Changes to a minibinder against the organic hydroperoxide resistance regulator

The target is the bacterial organic hydroperoxide resistance transcriptional regulator.

Target sequence: MEHHEHDGPEPLLNLDNQLCFAVYATEHAFQRAYKPLLAELGLTYPQYLAMMVLWEGKPLTVNELGRRLGLDSGTLSPLLKRLEAAGYIRRQRGREDERRVDLALTEKGRAAQAKARNVAAAIALKTGCSLDQAQSLLSELNALRKRLLAPAG

Starting binder sequence: SKEFVSEKLWKSFQDEDFYNTLMKLVEEYFKNPEIGEYILYVFKNFPIPEEDKEVLEELINKLKSAKNVDEAKKKYKEFAKEYGEEIKKKSQ

A model of the two together, with the target as the first chain:
């Protein structure tokens, strides 16, 4: 009978059973969902995440932004250059410390916050999550990330 | 303090797109409170200056206390009017 091996393939450690793939695929699903909505703002997903930090309204340096997003300067610098060229931000070298580069929102960057808030609400609707489900997922993902990033000891 | 920072937020309350979006989310909340609660949570907790958070949260809570969308629209207009009066008093 050719189907006994095929009646249910053994549950291998295949891709669908891997926690790391579930996180990877979910992140990509978020990017796909955001893409058409963010295009109306002229933002890519990484640019949107950077803008979210700026919209908090506190003084911010390039180094602080990199730490918040977990991005090195090689990834962050081209992203910020594009945001500045698009008119969303300004970069200014610190007067007393030339290695400090301050970030500020332009009027265009500040104005985009309202539309970005609407994008976030639309994605929340698309997830179909209740508040409790979303908070549980967030808590577990944050705890997992913290454990994965902890020093080996 | 908080009252001085809110000029930008008050301008948002006057914005038609902000109003229409928020009323749509409130309508969703009345249709399905479990999902609507999350959507409103995301809306109110979207990054803004810390000093503006309390005002936005107060507005959202007043809208959620309405019996229906029509009452929520009334509560919104009352809130926006009262907030504008507070801004004028602080700008003397």
């Amino acid at each position: 009978m050719e189907h006994h091996e095929h009646d249910g393939p053994e549950p291998l450690l295949n891709l669908d059973n891997q926690l790391c793939f579930a996180v990877y695929a979910t992140e990509h699903a978020f990017q796909r969902a955001y893409k058409p909505l963010l295009a109306e703002l002229g933002l890519t997903y990484p640019q949107y995440l950077a803008m979210m930090v700026l919209w908090e309204g506190k003084p911010l340096t390039v180094n602080e932004l990199g730490r918040r997003l977990g991005l090195d300067s090689g990834t962050l610098s081209p992203l910020l250059k594009r945001l500045e060229a698009a008119g969303y931000i300004r970069r200014q070298r610190g007067r007393e410390d030339e290695r400090r580069v301050d970030l500020a929102l332009t009027e265009k960057g500040r104005a985009a916050q309202a539309k970005a808030r609407n994008v976030a609400a639309a994605i929340a609707l698309k997830t179909g999550c209740s508040l409790d489900q979303a908070q549980s997922l967030l808590s577990e993902l944050n705890a997992l990330r913290k454990r994965l990033l902890a020093p080996a000891g | 303090s908080k009252e001085f920072v809110s000029e930008k937020l008050w301008k948002s309350f006057q914005d038609e797109d902000f109003y229409n979006t928020l009323m749509k989310l409130v309508e969703e909340y009345f249709k399905n409170p479990e999902i609507g609660e999350y959507i409103l949570y995301v809306f109110k907790n979207f990054p803004i200056p810390e000093e503006d958070k309390e005002v936005l949260e107060e507005l959202i809570n007043k809208l959620k206390s309405a019996k229906n969308v029509d009452e929520a629209k009334k509560k919104y207009k009352e809130f926006a009017k009262e907030y504008g009066e507070e801004i004028k008093k602080k700008s003397q």

All structures and binding outcomes here are computed predictions, not measurements.

1. The starting binder, the first parent sequence, receives K8E and Y38F. K8 lies near the target's like-charged R110, while Y38, in helix 3, rests on target A124, C129, S130, L131 and A134. Predicted binding is essentially unchanged, and the parent stays. F38 keeps these contacts, suggesting that the hydroxyl is dispensable. E8 lies near target E107, perhaps trading one repulsion for another.

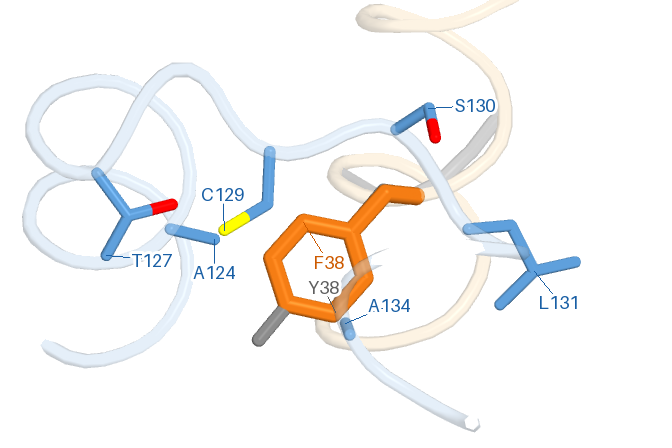
Y38F is shown with the old side chain in gray, the new in orange, and target residues, including A124, C129 and L131, in blue. The close-ups each come from a single predicted structure, whose polar contacts are dashed; only those that persist from model to model count as bonds in the text.

2. E28K and I48S alter a helix 2 glutamate that grazes target L125 and a loop isoleucine that brushes target W55, E56, Q113 and R117. The predicted outcome against the parent sequence is a large loss. The binder cannot be placed reliably, so contacts offer no explanation and neither change can be singled out.

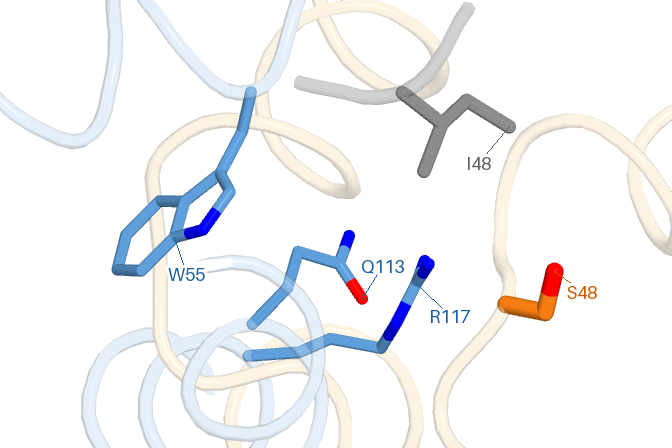
I48S is overlaid on the parent's pose beside target W55, Q113 and R117.

3. P47N and P49E replace two loop prolines. P47 lies against target M52, W55 and E56, and P49 skims the last two. The binder carrying both is predicted to underperform the parent sequence. N47 keeps the W55 contact and hydrogen-bonds to the M52 backbone, but binder F46 loses target Y48 and Q113. One or both prolines may hold the loop in shape.

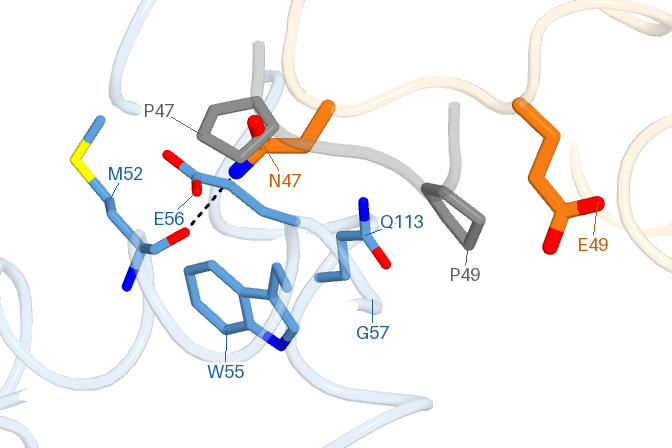
P47N and P49E appear with target M52, W55, E56 and Q113.

4. S12D changes a helix 1 serine with no steady target contact, and I39A shortens a helix 3 residue touching target A121, A124 and L125. The pair is expected to improve binding, and this design becomes the parent sequence. D12 forms a salt bridge with target R117, although binder F43 loses its backbone hydrogen bond there. A39 retains target L125, which binder L25 now also reaches. Charge pairing, a closer fit or both could be responsible.

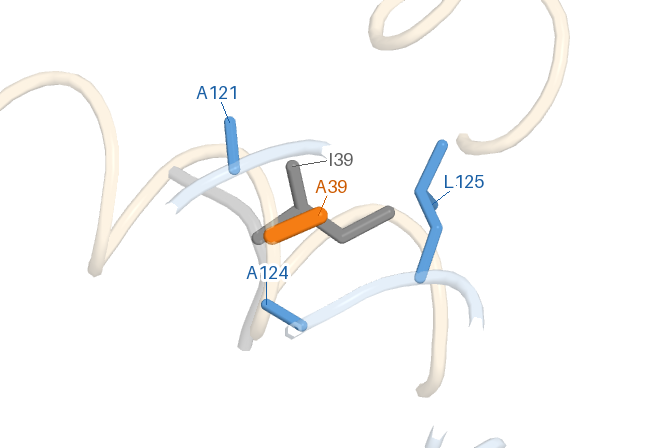
I39A is shown with target A121, A124 and L125.

5. E34K reverses a helix 3 charge resting on target S130, and I87V trims a helix 5 residue with no steady target contact. The binder with both is predicted to match the parent sequence, which stays. K34 only grazes target C129, S130 and L131, suggesting that the glutamate's contact contributes little.

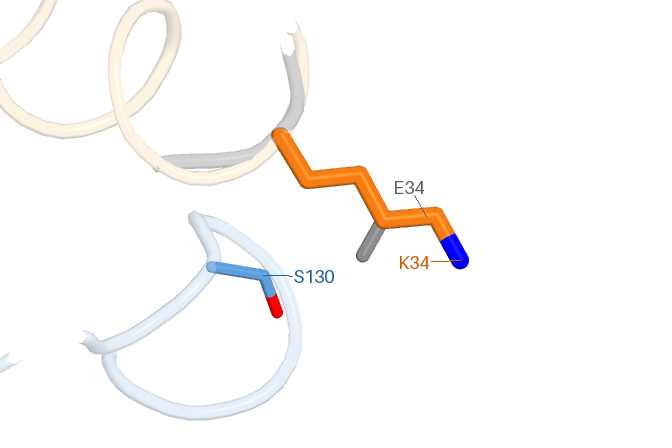
E34K appears beside target S130.

6. T21Q lengthens a helix 2 side chain that meets target N118. The computed change in binding is negligible, and threonine stays. Glutamine touches the same residue, so its extra reach apparently adds nothing.

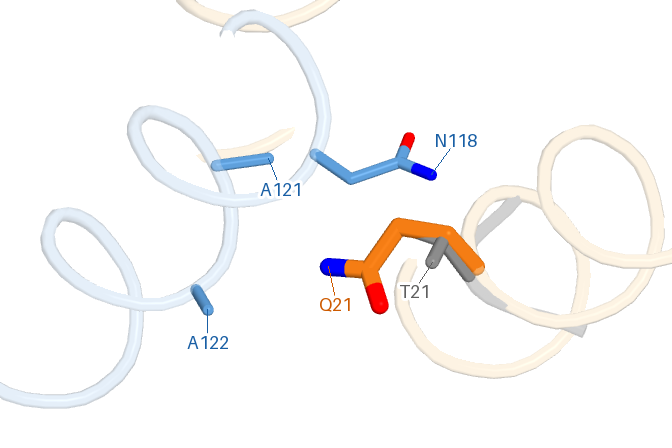
T21Q is shown with target N118, A121 and A122.

7. E28A and E34K replace glutamates lying against target L125 and S130, respectively. Predicted binding is about level with the parent sequence, and neither is kept. A28 still touches L125, while K34 makes only glancing contacts. Binder F46 loses target Y48, and binder P47 loses target M52. Neither acidic group appears essential.

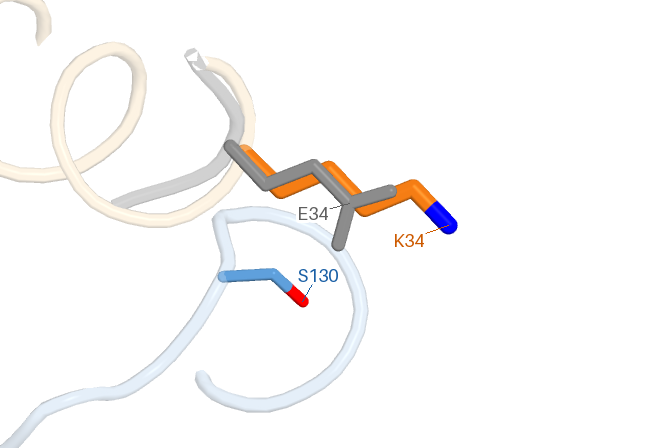
E34K is drawn next to target S130.

8. A39V enlarges the residue on target L125. F46V replaces a loop ring nestled among target Y48, M52, W55, Q113, A116, R117 and A120. The modelled outcome against the parent sequence is a loss. V39 adds target A124 and binder F43 regains its backbone bond, but binder L25 leaves L125 and V46 reaches only R117. The vacated pocket is a likely cause, though the changes are not separated.

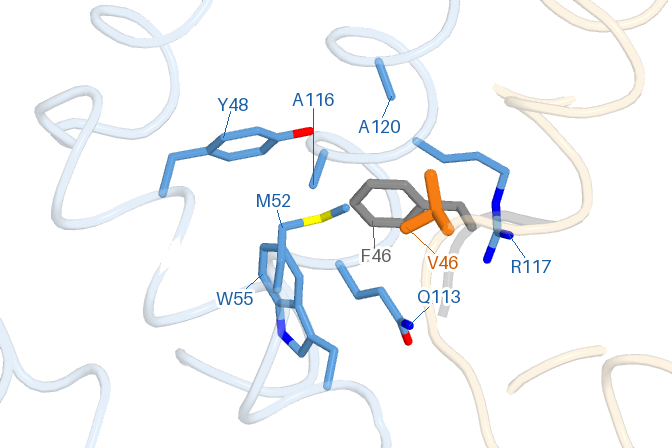
F46V appears among target residues including Y48, M52, W55 and R117.

9. T21N changes the residue against target N118, and D52E lengthens a helix 4 aspartate with no steady target contact. The binder carrying both is predicted to outperform the parent sequence and replaces it. N21 still meets N118, and E52 has no steady partner. Target R117 regains its hydrogen bond with the binder's F43 backbone but loses the salt bridge to binder D12. These contacts do not clearly explain the gain.

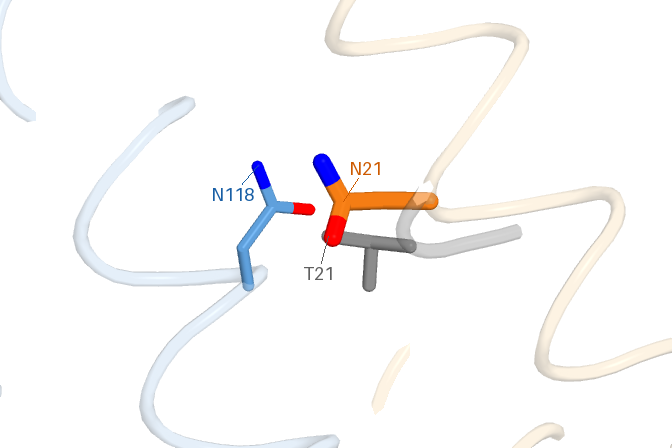
T21N is shown beside target N118.

10. E34Q neutralizes a glutamate that now only brushes target C129, S130 and L131. It is expected to leave binding much as it is, and is not kept. Q34 settles against S130. Acidic, basic and neutral residues have fared alike here, so charge seems unimportant.

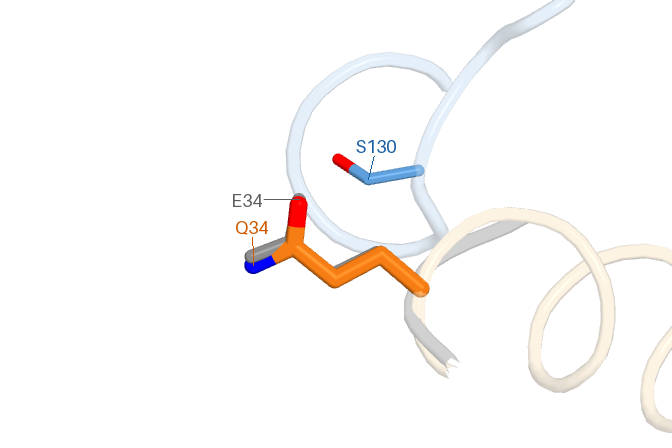
E34Q appears beside target S130.

11. I48G removes a loop side chain resting on target Q113. The binder with this change is predicted to outbind the parent sequence and becomes the new parent. G48 forms a backbone-to-backbone hydrogen bond with target W55. Binder E52 now hydrogen-bonds to Q113 and forms a salt bridge with target R117, which binder L56 also touches. Glycine's small size and backbone freedom probably let the loop and helix 4 settle closer.

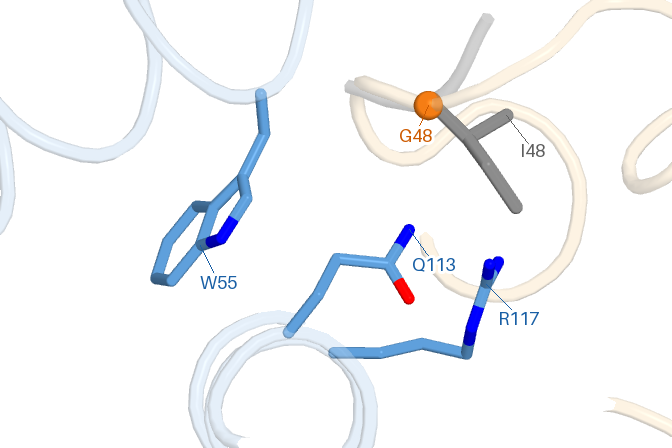
I48G is shown with target W55, Q113 and R117.

12. E52H replaces the glutamate bonded to target Q113 and R117. The computed change in binding is negligible, and glutamate stays. H52 has no steady target contact, binder K8 loses a hydrogen bond to Q113, and binder L56 leaves R117. The contacts do not explain this tolerance, though polar bonds often barely repay the cost of displacing water.

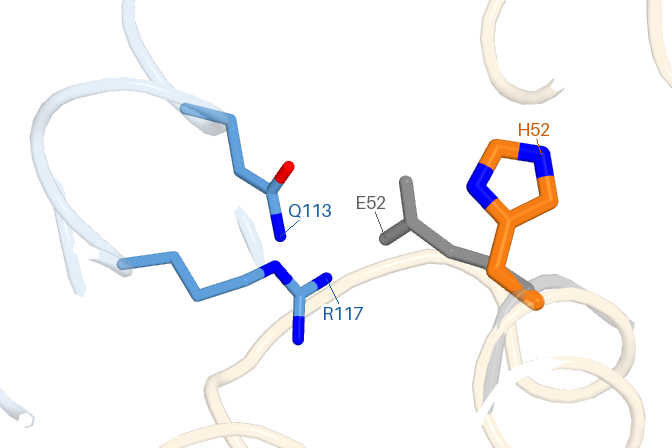
E52H appears with target Q113 and R117.

13. I35L and F43Q both fall in helix 3. I35 touches target L125 and G128, while F43 lies on target R117 and A121, its backbone bonded to the arginine. Predicted binding is weakened relative to the parent sequence. L35 keeps only G128. Q43 still touches R117 and hydrogen-bonds to target N118, but loses A121 and the backbone bond, and binder K8 now lies near the like-charged R117. An amide may be a poor substitute for the ring's broad nonpolar face.

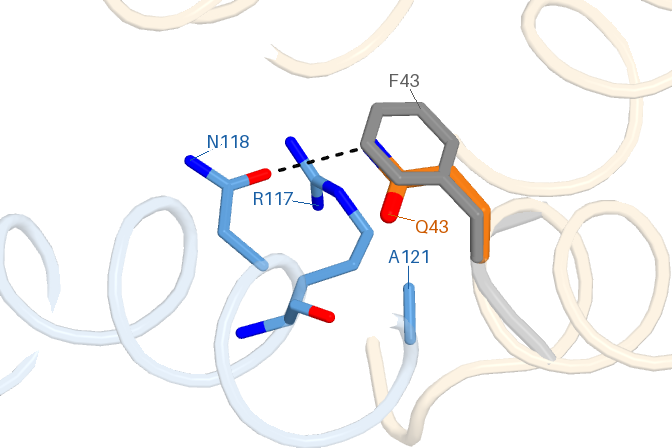
F43Q is shown with target R117, N118 and A121.

14. I35L, at the contact with target L125 and G128, is now paired with L56F, at the helix 4 contact with target R117. The predicted outcome is a wash, and the parent sequence stays. L35 again loses L125, F56 keeps R117, and binder F18 gains target A114, while binder P47 and G48 lose their hold on target W55. Since I35L is tolerated here, F43Q is the likelier cause of the preceding loss.

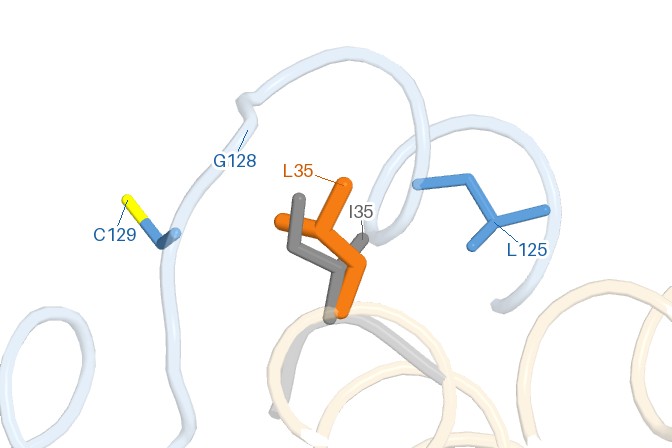
I35L appears with target L125, G128 and C129.

15. F46E replaces the ring in the pocket lined by target Y48, M52 and W55, and L56Y replaces the leucine on target R117. The binder carrying both is predicted to fall far short of the parent sequence. Each new residue touches only R117. Binder P47 loses M52, and binder K8 and E52 lose their hydrogen bonds to target Q113. A carboxylate probably suits this largely nonpolar pocket poorly, although the tyrosine may contribute.

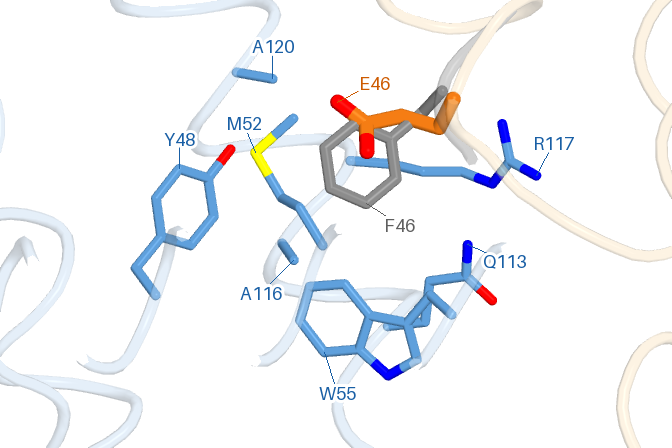
F46E is shown among target residues including Y48, M52, W55 and R117.

16. L56A shortens the leucine lying against target R117. It is expected to weaken binding relative to the parent sequence. A56 scarcely reaches the arginine, and target A121 now meets binder V42 instead of F43. Bulk at position 56 seems useful, but design 12 loses the same arginine contact without penalty, so leucine may also support the binder's own packing.

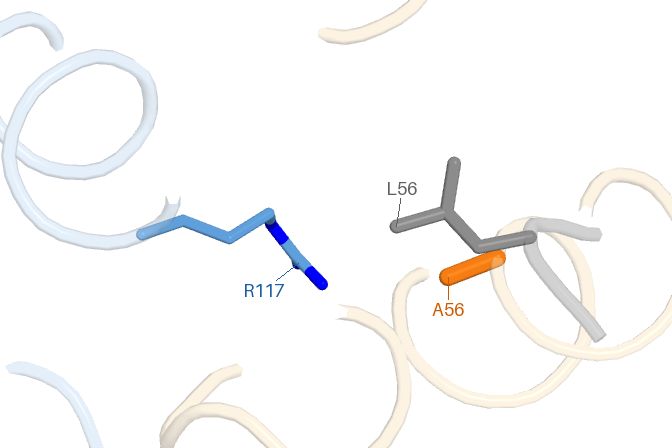
L56A appears beside target R117.

17. F46L puts a smaller nonpolar residue in place of the ring touching target Y48, M52, W55, Q113, A116, R117 and A120. The binder with this change is predicted to underperform the parent sequence. L46 retains only W55, A116 and R117. This single change suggests that hydrophobicity is not enough, and that the pocket favors the ring's size and flat shape.

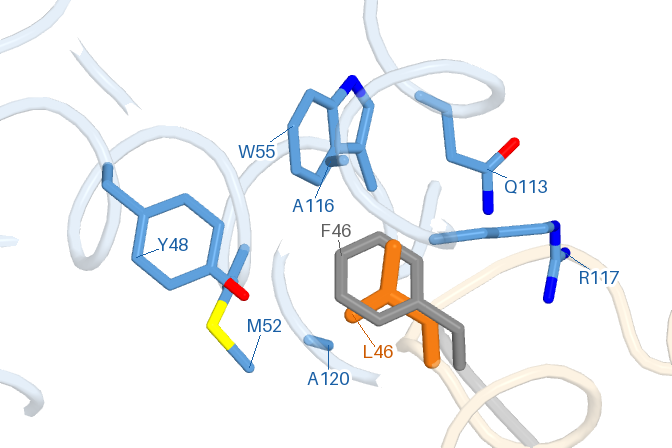
F46L is shown among target residues including Y48, M52, W55 and R117.

The best overall is design 11, which carries S12D, T21N, I39A, I48G and D52E. Its interface is modelled with confidence, and its predicted binding is far better than the starting binder's.

Final binder sequence: SKEFVSEKLWKDFQDEDFYNNLMKLVEEYFKNPEIGEYALYVFKNFPGPEEEKEVLEELINKLKSAKNVDEAKKKYKEFAKEYGEEIKKKSQ

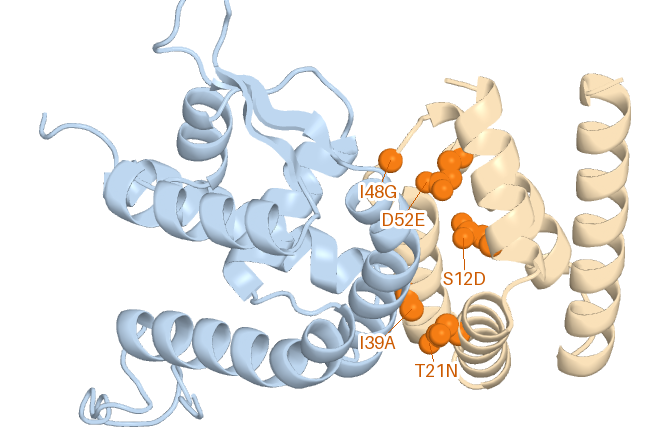
The final complex shows the target in pale blue, the binder in pale orange, and side chains that differ from the start as orange spheres.

The predictions favor a binder loop with phenylalanine at 46 to fill the pocket around target Y48, M52 and W55, proline at 47, and glycine at 48 for a close backbone approach. They also favor phenylalanine at 43 and a bulky nonpolar residue at 56, both against target R117. Binder L25, I35, Y38, A39, Y41 and V42 cover the largely nonpolar target stretch from A120 to A134, although not all are tested.

Aspartate at 12 with alanine at 39, and asparagine at 21 with glutamate at 52, are supported only as pairs. Charge at 34 and the salt bridge from 52 appear dispensable. The predictions disfavor smaller or charged residues at 46, alanine at 56, probably glutamine at 43, and the combinations P47N with P49E and E28K with I48S.